# Side-chain changes in a nanobody against PTS sugar transporter subunit IIB

The target was PTS sugar transporter subunit IIB from unclassified Anaerolineae, possibly a single domain of it: MEIKTACGAGQGSSLVLRMWTEDVVKEMGIEARVESMDVSAARSAKCDLVLTSKALVEVVSSPNHETRWVTNYIDKVSIREQLEAFCDGHGISYKKKGE

The starting nanobody, numbered sequentially along its chain, was: QVQLVESGGGLVQAGGSLRLSCAASGFTNSILAARWYRQAPGKEREWVAAIIYIDDRTYYADSVKGRFTISRDNAKNTVYLQMNSLKPEDTAVYYCNVVEILSPYRSEDYWGQGTQVTVSA

Predicted complex (target, then binder):
Amino acid sequence: MEIKTACGAGQGSSLVLRMWTEDVVKEMGIEARVESMDVSAARSAKCDLVLTSKALVEVVSSPNHETRWVTNYIDKVSIREQLEAFCDGHGISYKKKGE
Amino acid sequence: QVQLVESGGGLVQAGGSLRLSCAASGFTNSILAARWYRQAPGKEREWVAAIIYIDDRTYYADSVKGRFTISRDNAKNTVYLQMNSLKPEDTAVYYCNVVEILSPYRSEDYWGQGTQVTVSA
């Protein structure tokens, strides 16, 4: 699946979100490609999921993808919660935390 | 060519301390982050600690929080992991991981070959 990270919380923030999202995806054992992108391009992005911040969720939301937001880009728990919710909603199997 | 060389591992008694170093060379772009991972025999590799180069914020896995400290020395291009109050459960090969910024939207990570830490009871 294709995941894009887009947030405007400072320089390099979407790259930090990407970095942790890739780590969480690997821990969950799911096949996903994670790339960061400019907030201005995120609304039109054709992908499975856009991860963003609460402040940007309305800006980047569109029919082209599912949009979810994390409370803290550097908190792997917040990221994992959103990825688990996405997978549950789409019937995608994953390794549970601690497995 | 990017190279990451870990050092400082060894055998230590429980309750002891070790300091790991990761010397980085060959990067042509800015570094986003450095991380430490570990892998115990028969287990999957697990994240231990991270430092974000933008603001030097540090983060730790719950199992090491309060005992381990990640830091860096920009002049030496070196990342450190100070490990205190070591437990037998900390026995693992420790790997350095560094994330290079390739463009505003692209990054790549690199791995060292690892250094063994053994904590005896």

The structures and binding effects described here may be plausible, but all were computed and none was measured.

## D55V

The D55V mutant was predicted to bind far more tightly than the starting design. In the binder's CDR2, Asp55 had made no lasting contact, and valine only grazed the target's loop residues Tyr73 and Ile74. The clearer gains were nearby: binder Ile52 now packed against target Val16 and Trp20, and binder Ile54 against Val16. Removing a charge beside this hydrophobic surface probably let CDR2 settle closer. The mutant became the template, the best design so far and the basis for the next change.

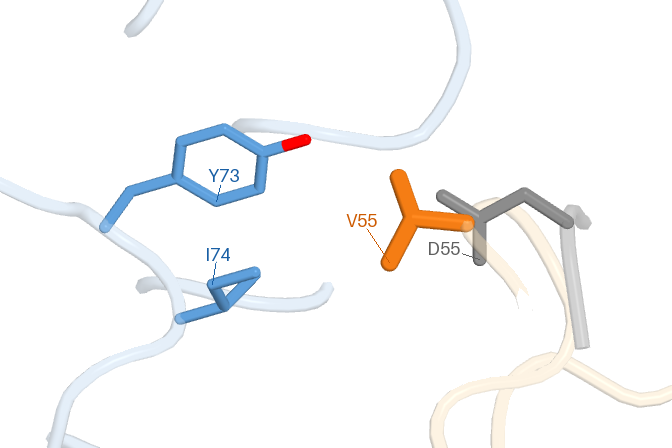
D55V beside target Tyr73 and Ile74, with the old side chain in gray, the new one in orange and target residues in blue. The close-ups each come from a single predicted structure, whose polar contacts are dashed; the text counts only contacts that most of the models share.

## S103G

Consider S103G, which improved predicted binding. Serine and glycine at this CDR3 position both only brushed target Leu15, but binder Tyr105 picked up packing against target Ser36. Glycine allows backbone angles that other residues resist, so it may have eased the loop into a better fit. The change joined D55V in the template.

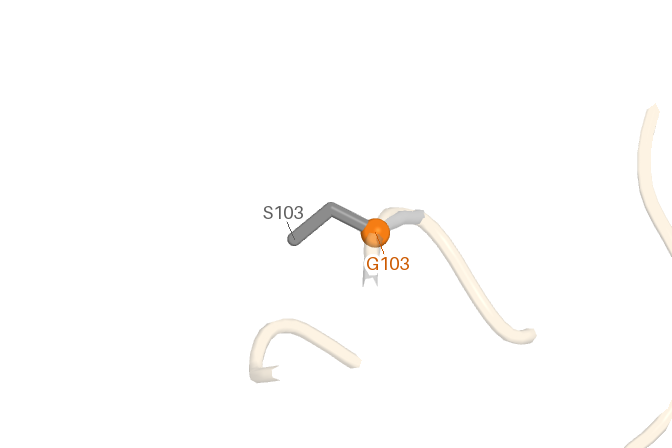
S103G, with no target residue near enough to be drawn.

## Y59W and Y105K

With Y59W and Y105K together, the binder's modelled hold on the target was looser. In CDR2, Tyr59 had rested against target Ile74; tryptophan kept that contact, reached Asp75 and hydrogen-bonded to the Ile74 backbone. In CDR3, Tyr105 had lain across target Ser36, Met37 and Asp38, with a hydrogen bond to Asp38. Lysine lost that bond and the Ser36 contact. Those losses may have outweighed the gains, but the two effects could not be separated. Neither change was kept.

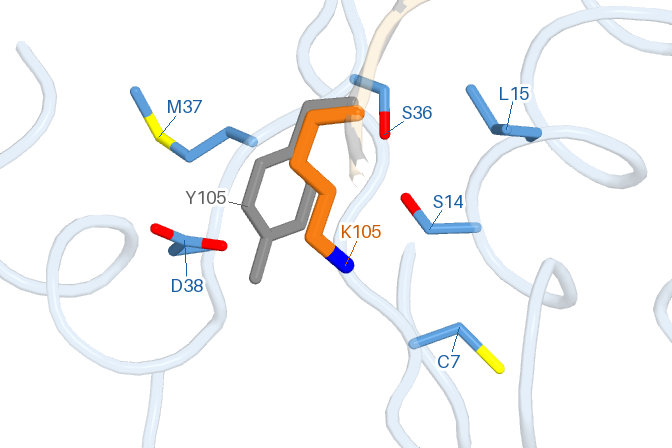
Y105K with target Ser36, Met37, Asp38 and their neighbors.

## Y105R

The Y105R mutant was likely a looser binder than the template, according to the prediction. Arginine still lay against target Ser36, Met37 and Asp38, but it formed neither the tyrosine's hydrogen bond nor a salt bridge to Asp38. A long, flexible, positive side chain seemed poorly suited here, perhaps because its charge found no partner despite the nearby acid. Tyr105 stayed.

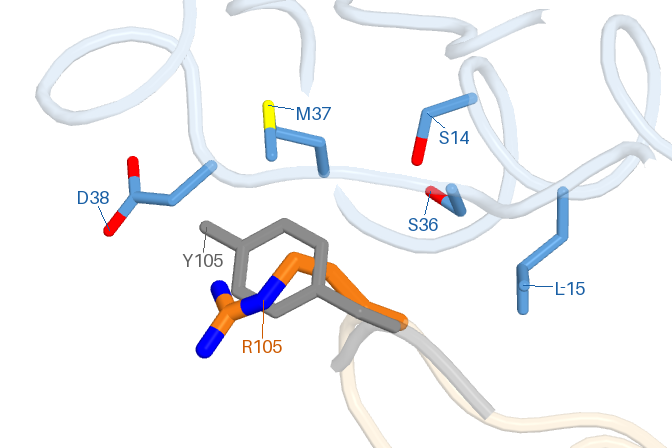
Y105R with target Ser14, Leu15, Ser36, Met37 and Asp38.

## L32G and Y59K

Consider L32G with Y59K, a pair that sharply worsened predicted binding. Binder Leu32, in CDR1, had packed against Leu15 and Val16 on a target helix, and binder Tyr59 against Ile74. The mutant could not be placed reliably on the target, so its contacts were unknown. Deleting one hydrophobic side chain and putting a charge in place of an aromatic ring could each have been costly. Both changes were dropped.

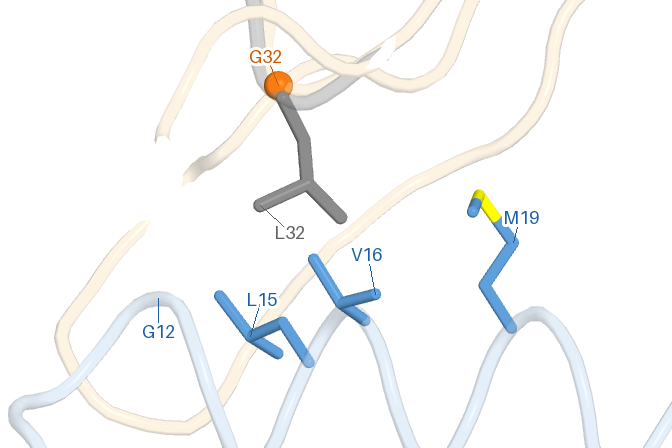
L32G with target Gly12, Leu15, Val16 and Met19.

## R57G and T58A

The combined effect of R57G and T58A was a tighter predicted hold. In CDR2, Arg57 had leaned on target Ile74, whereas glycine made no stable contact; position 58 had none before or after. Binder Ile52 now packed against Ile74. Removing the arginine may have made room for a better hydrophobic partner, although neither change was tested alone. Both entered the template.

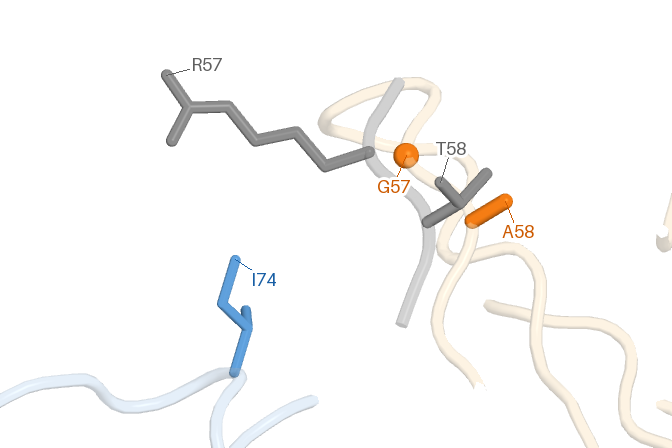
R57G and T58A with target Ile74.

## I101L

The I101L mutant was expected to bind more loosely than the template. Ile101, in CDR3, had packed against target Leu15, which leucine scarcely reached, and binder Ile52 lost its contact with target Ile74. The two side chains are the same size, but isoleucine branches closer to the backbone, so shape probably made the difference. Ile101 was retained.

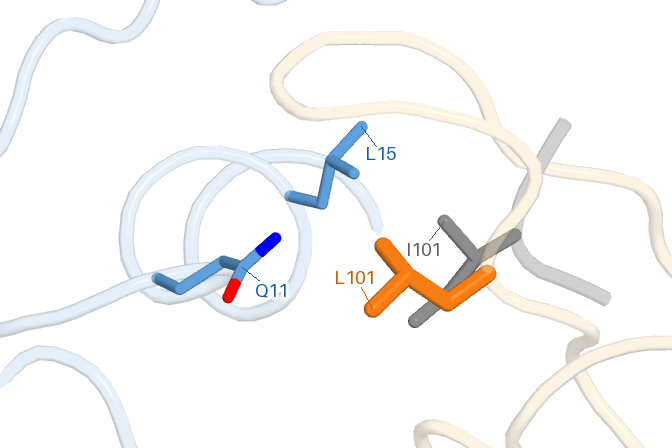
I101L with target Gln11 and Leu15.

## L32M and S107F

Consider L32M with S107F, which left predicted binding much weaker. Met32 kept the leucine's contacts with target Leu15 and Val16 and added Met19. In CDR3, Phe107 packed against target Leu15, Arg18 and Met19 but gave up the serine's hydrogen bonds to Arg18.

Other contacts shifted too. Binder Val55 reached target Ile74, binder Asp62 formed a salt bridge with Lys97, and binder Tyr105 made a backbone hydrogen bond with Arg18. Meanwhile binder Arg35 lost its salt bridge to target Asp23, Ile52 came off Ile74, and Ile54 came off Val16. The extra bulk may have displaced the binder, so that new contacts came at the expense of better ones. Neither change could be singled out, and neither was kept.

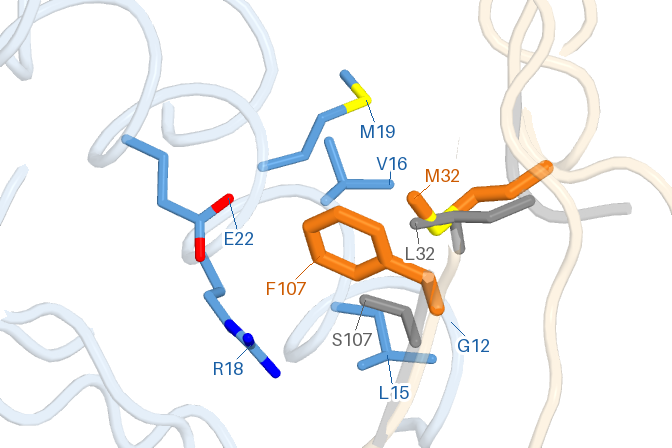
L32M and S107F with target Leu15, Val16, Arg18, Met19 and their neighbors.

## I54K and P104Y

Under I54K and P104Y, the computed hold on the target loosened. Binder Ile54 had covered target Gly12 and Val16; lysine traded that packing for a hydrogen bond to the Gln11 backbone. In CDR3, Pro104 had only skimmed target Gln11 and Leu15, while tyrosine packed against Gln11. Binder Ile52 again lost Ile74. The new contacts probably failed to repay the lost hydrophobic packing, though either change could have contributed. The template stood.

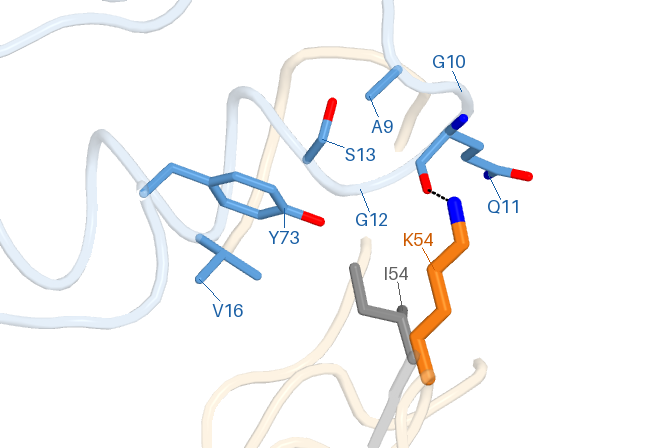
I54K with target Gln11, Gly12, Val16 and surrounding residues.

## Y105T

The Y105T mutant was predicted to be about on par with the template. In this template, Tyr105 lay against target Ser36, Met37 and Asp38 without its earlier hydrogen bond. Threonine kept the first two and lost Asp38. The ring therefore seemed dispensable, and arginine's earlier penalty may have reflected its charge or length. With no clear gain, tyrosine remained.

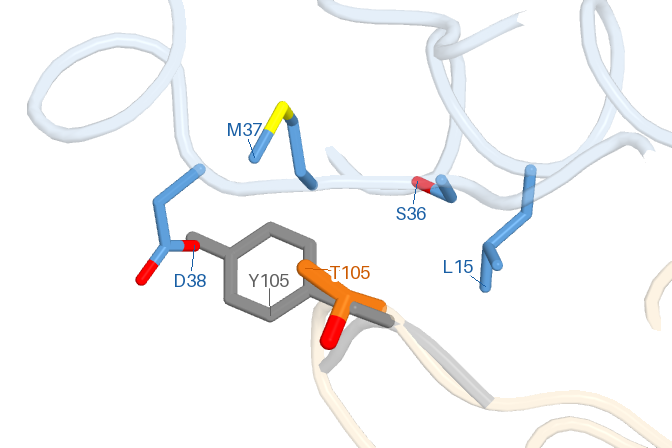
Y105T with target Leu15, Ser36, Met37 and Asp38.

## I54T and R106F

Consider I54T with R106F, which weakened modelled binding. The smaller, more polar Thr54 only grazed target Gln11 and Val16, where isoleucine had packed against Gly12 and Val16. In CDR3, Arg106 had just brushed target Leu15, and phenylalanine made similarly faint contact with Leu15 and Arg18. Binder Arg35 also lost its salt bridge to target Asp23. As with lysine, the result was consistent with position 54 needing a hydrophobic side chain, but both mutants carried a second change. This pair was set aside.

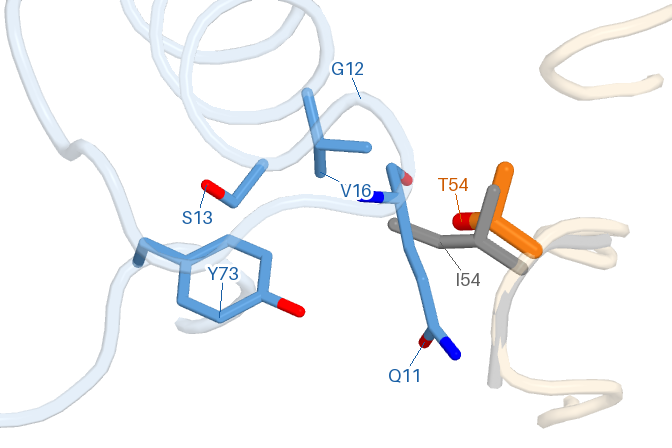
I54T with target Gln11, Gly12, Ser13, Val16 and Tyr73.

## I101V

With I101V, the predicted hold was neither clearly tighter nor looser. Valine packed against target Leu15 as isoleucine had. Both branch at the beta carbon, unlike leucine, which suggested that this shape mattered more than isoleucine's extra carbon. The template kept Ile101.

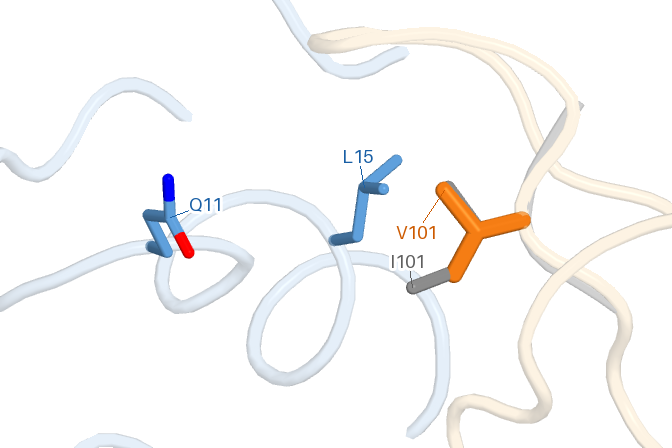
I101V with target Gln11 and Leu15.

## A50L

The A50L mutant was expected to bind far more loosely than the template. Ala50, in CDR2, had sat against target Trp20, which binder Arg35, Trp47 and Ile52 also touched. With leucine, no dependable bound structure emerged. The space beside the tryptophan was probably too small for the larger side chain, and the change was discarded.

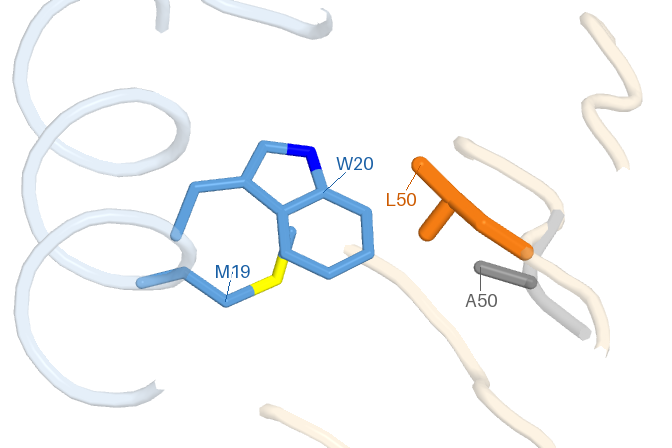
A50L with target Met19 and Trp20.

## I101F

Consider I101F, which reduced predicted binding. Phenylalanine kept the contact with target Leu15 and extended to Gln11 and Gly12. However, binder Ile54 lost Gly12 and binder Ile52 lost Ile74. The ring may have crowded CDR2 away from its partners, which again pointed to a compact, beta-branched residue at position 101. Isoleucine stayed.

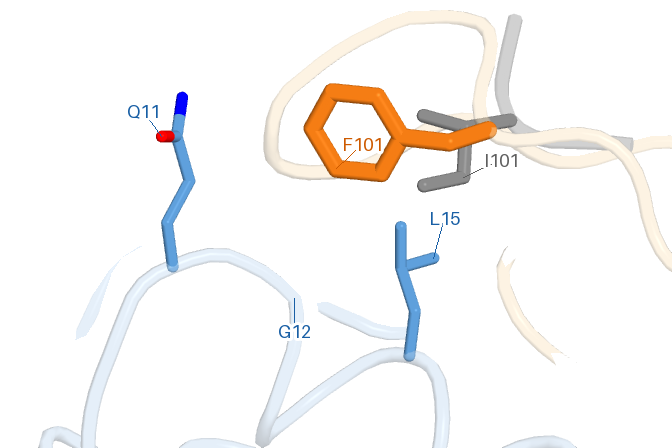
I101F with target Gln11, Gly12 and Leu15.

## P104M

The change P104M left the modelled hold about the same. Proline had made glancing contact with target Gln11 and Leu15, and methionine merely brushed Leu15. This CDR3 position appeared to sit at the edge of the interface, with little packing to lose. The template was unchanged.

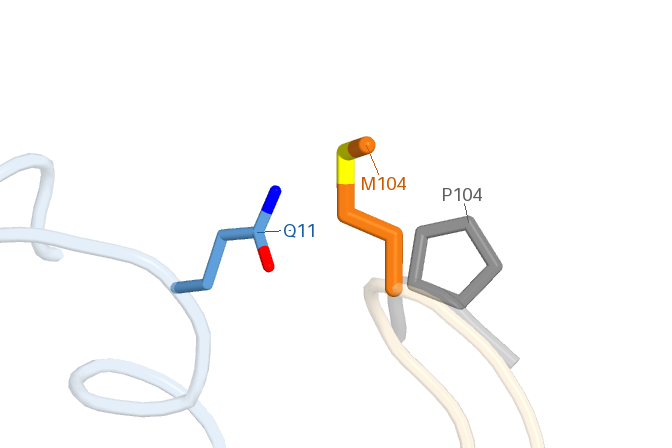
P104M with target Gln11.

## L32F

The L32F mutant was predicted to be a much looser binder than the template. Leucine had fitted against target Leu15 and Val16, but with phenylalanine the binder's placement became too uncertain to read contacts. A rigid ring probably did not fit against the helix. Unlike the glycine and methionine mutants, this one changed position 32 alone, showing that the prediction was sensitive to that site. Leu32 was kept.

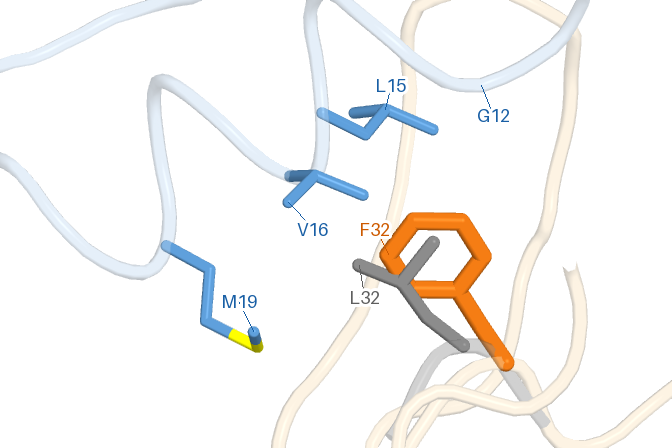
L32F with target Gly12, Leu15, Val16 and Met19.

## The final design

The best design carried D55V, R57G, T58A and S103G. Its interface was modelled with confidence, and it was predicted to bind far better than the starting nanobody.

Its sequence was: QVQLVESGGGLVQAGGSLRLSCAASGFTNSILAARWYRQAPGKEREWVAAIIYIVDGAYYADSVKGRFTISRDNAKNTVYLQMNSLKPEDTAVYYCNVVEILGPYRSEDYWGQGTQVTVSA

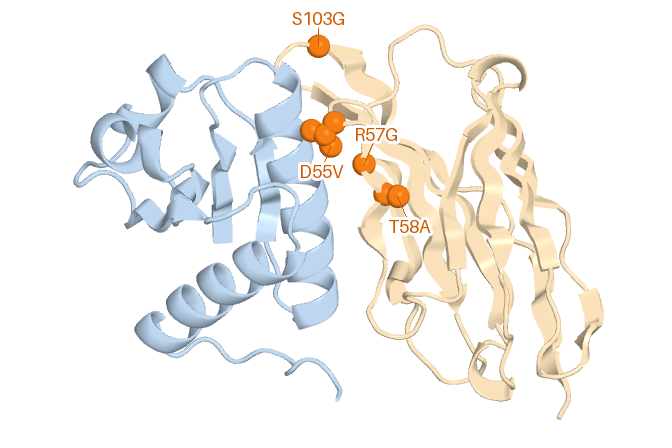
The final complex, with the target in pale blue, the binder in pale orange and side chains that differ from the start as orange spheres.

## What the predictions favored for this target

The predictions favored closely fitted hydrophobic side chains against the target's helical Gly12, Leu15, Val16, Met19 and Trp20, and against its loop residue Ile74. On the binder, that meant leucine at 32, a small residue such as alanine at 50, isoleucine or valine at 101, and probably isoleucine at 54. Binder Ile52 spanned Val16, Trp20 and Ile74, with Ala33, Trp47, Tyr59 and Val99 completing the packing.

Polar contacts accompanied this core: binder Arg35 and Tyr37 with target Asp23, Glu44 with Lys95, and Ser107 with Arg18. None was tested in isolation. Binder position 104 tolerated methionine, and 105 tolerated threonine.

The favored changes were small, uncharged residues in the binder's loops: Val55, Gly103, and Gly57 together with Ala58. They touched the target little and appeared to help their neighbors pack. The predictions argued against extra bulk at 32, 50 and 101, leucine at 101, a long positive side chain at 105 and, less certainly, polar residues at 54. Above all, they disfavored new contacts that came at the cost of the existing hydrophobic fit.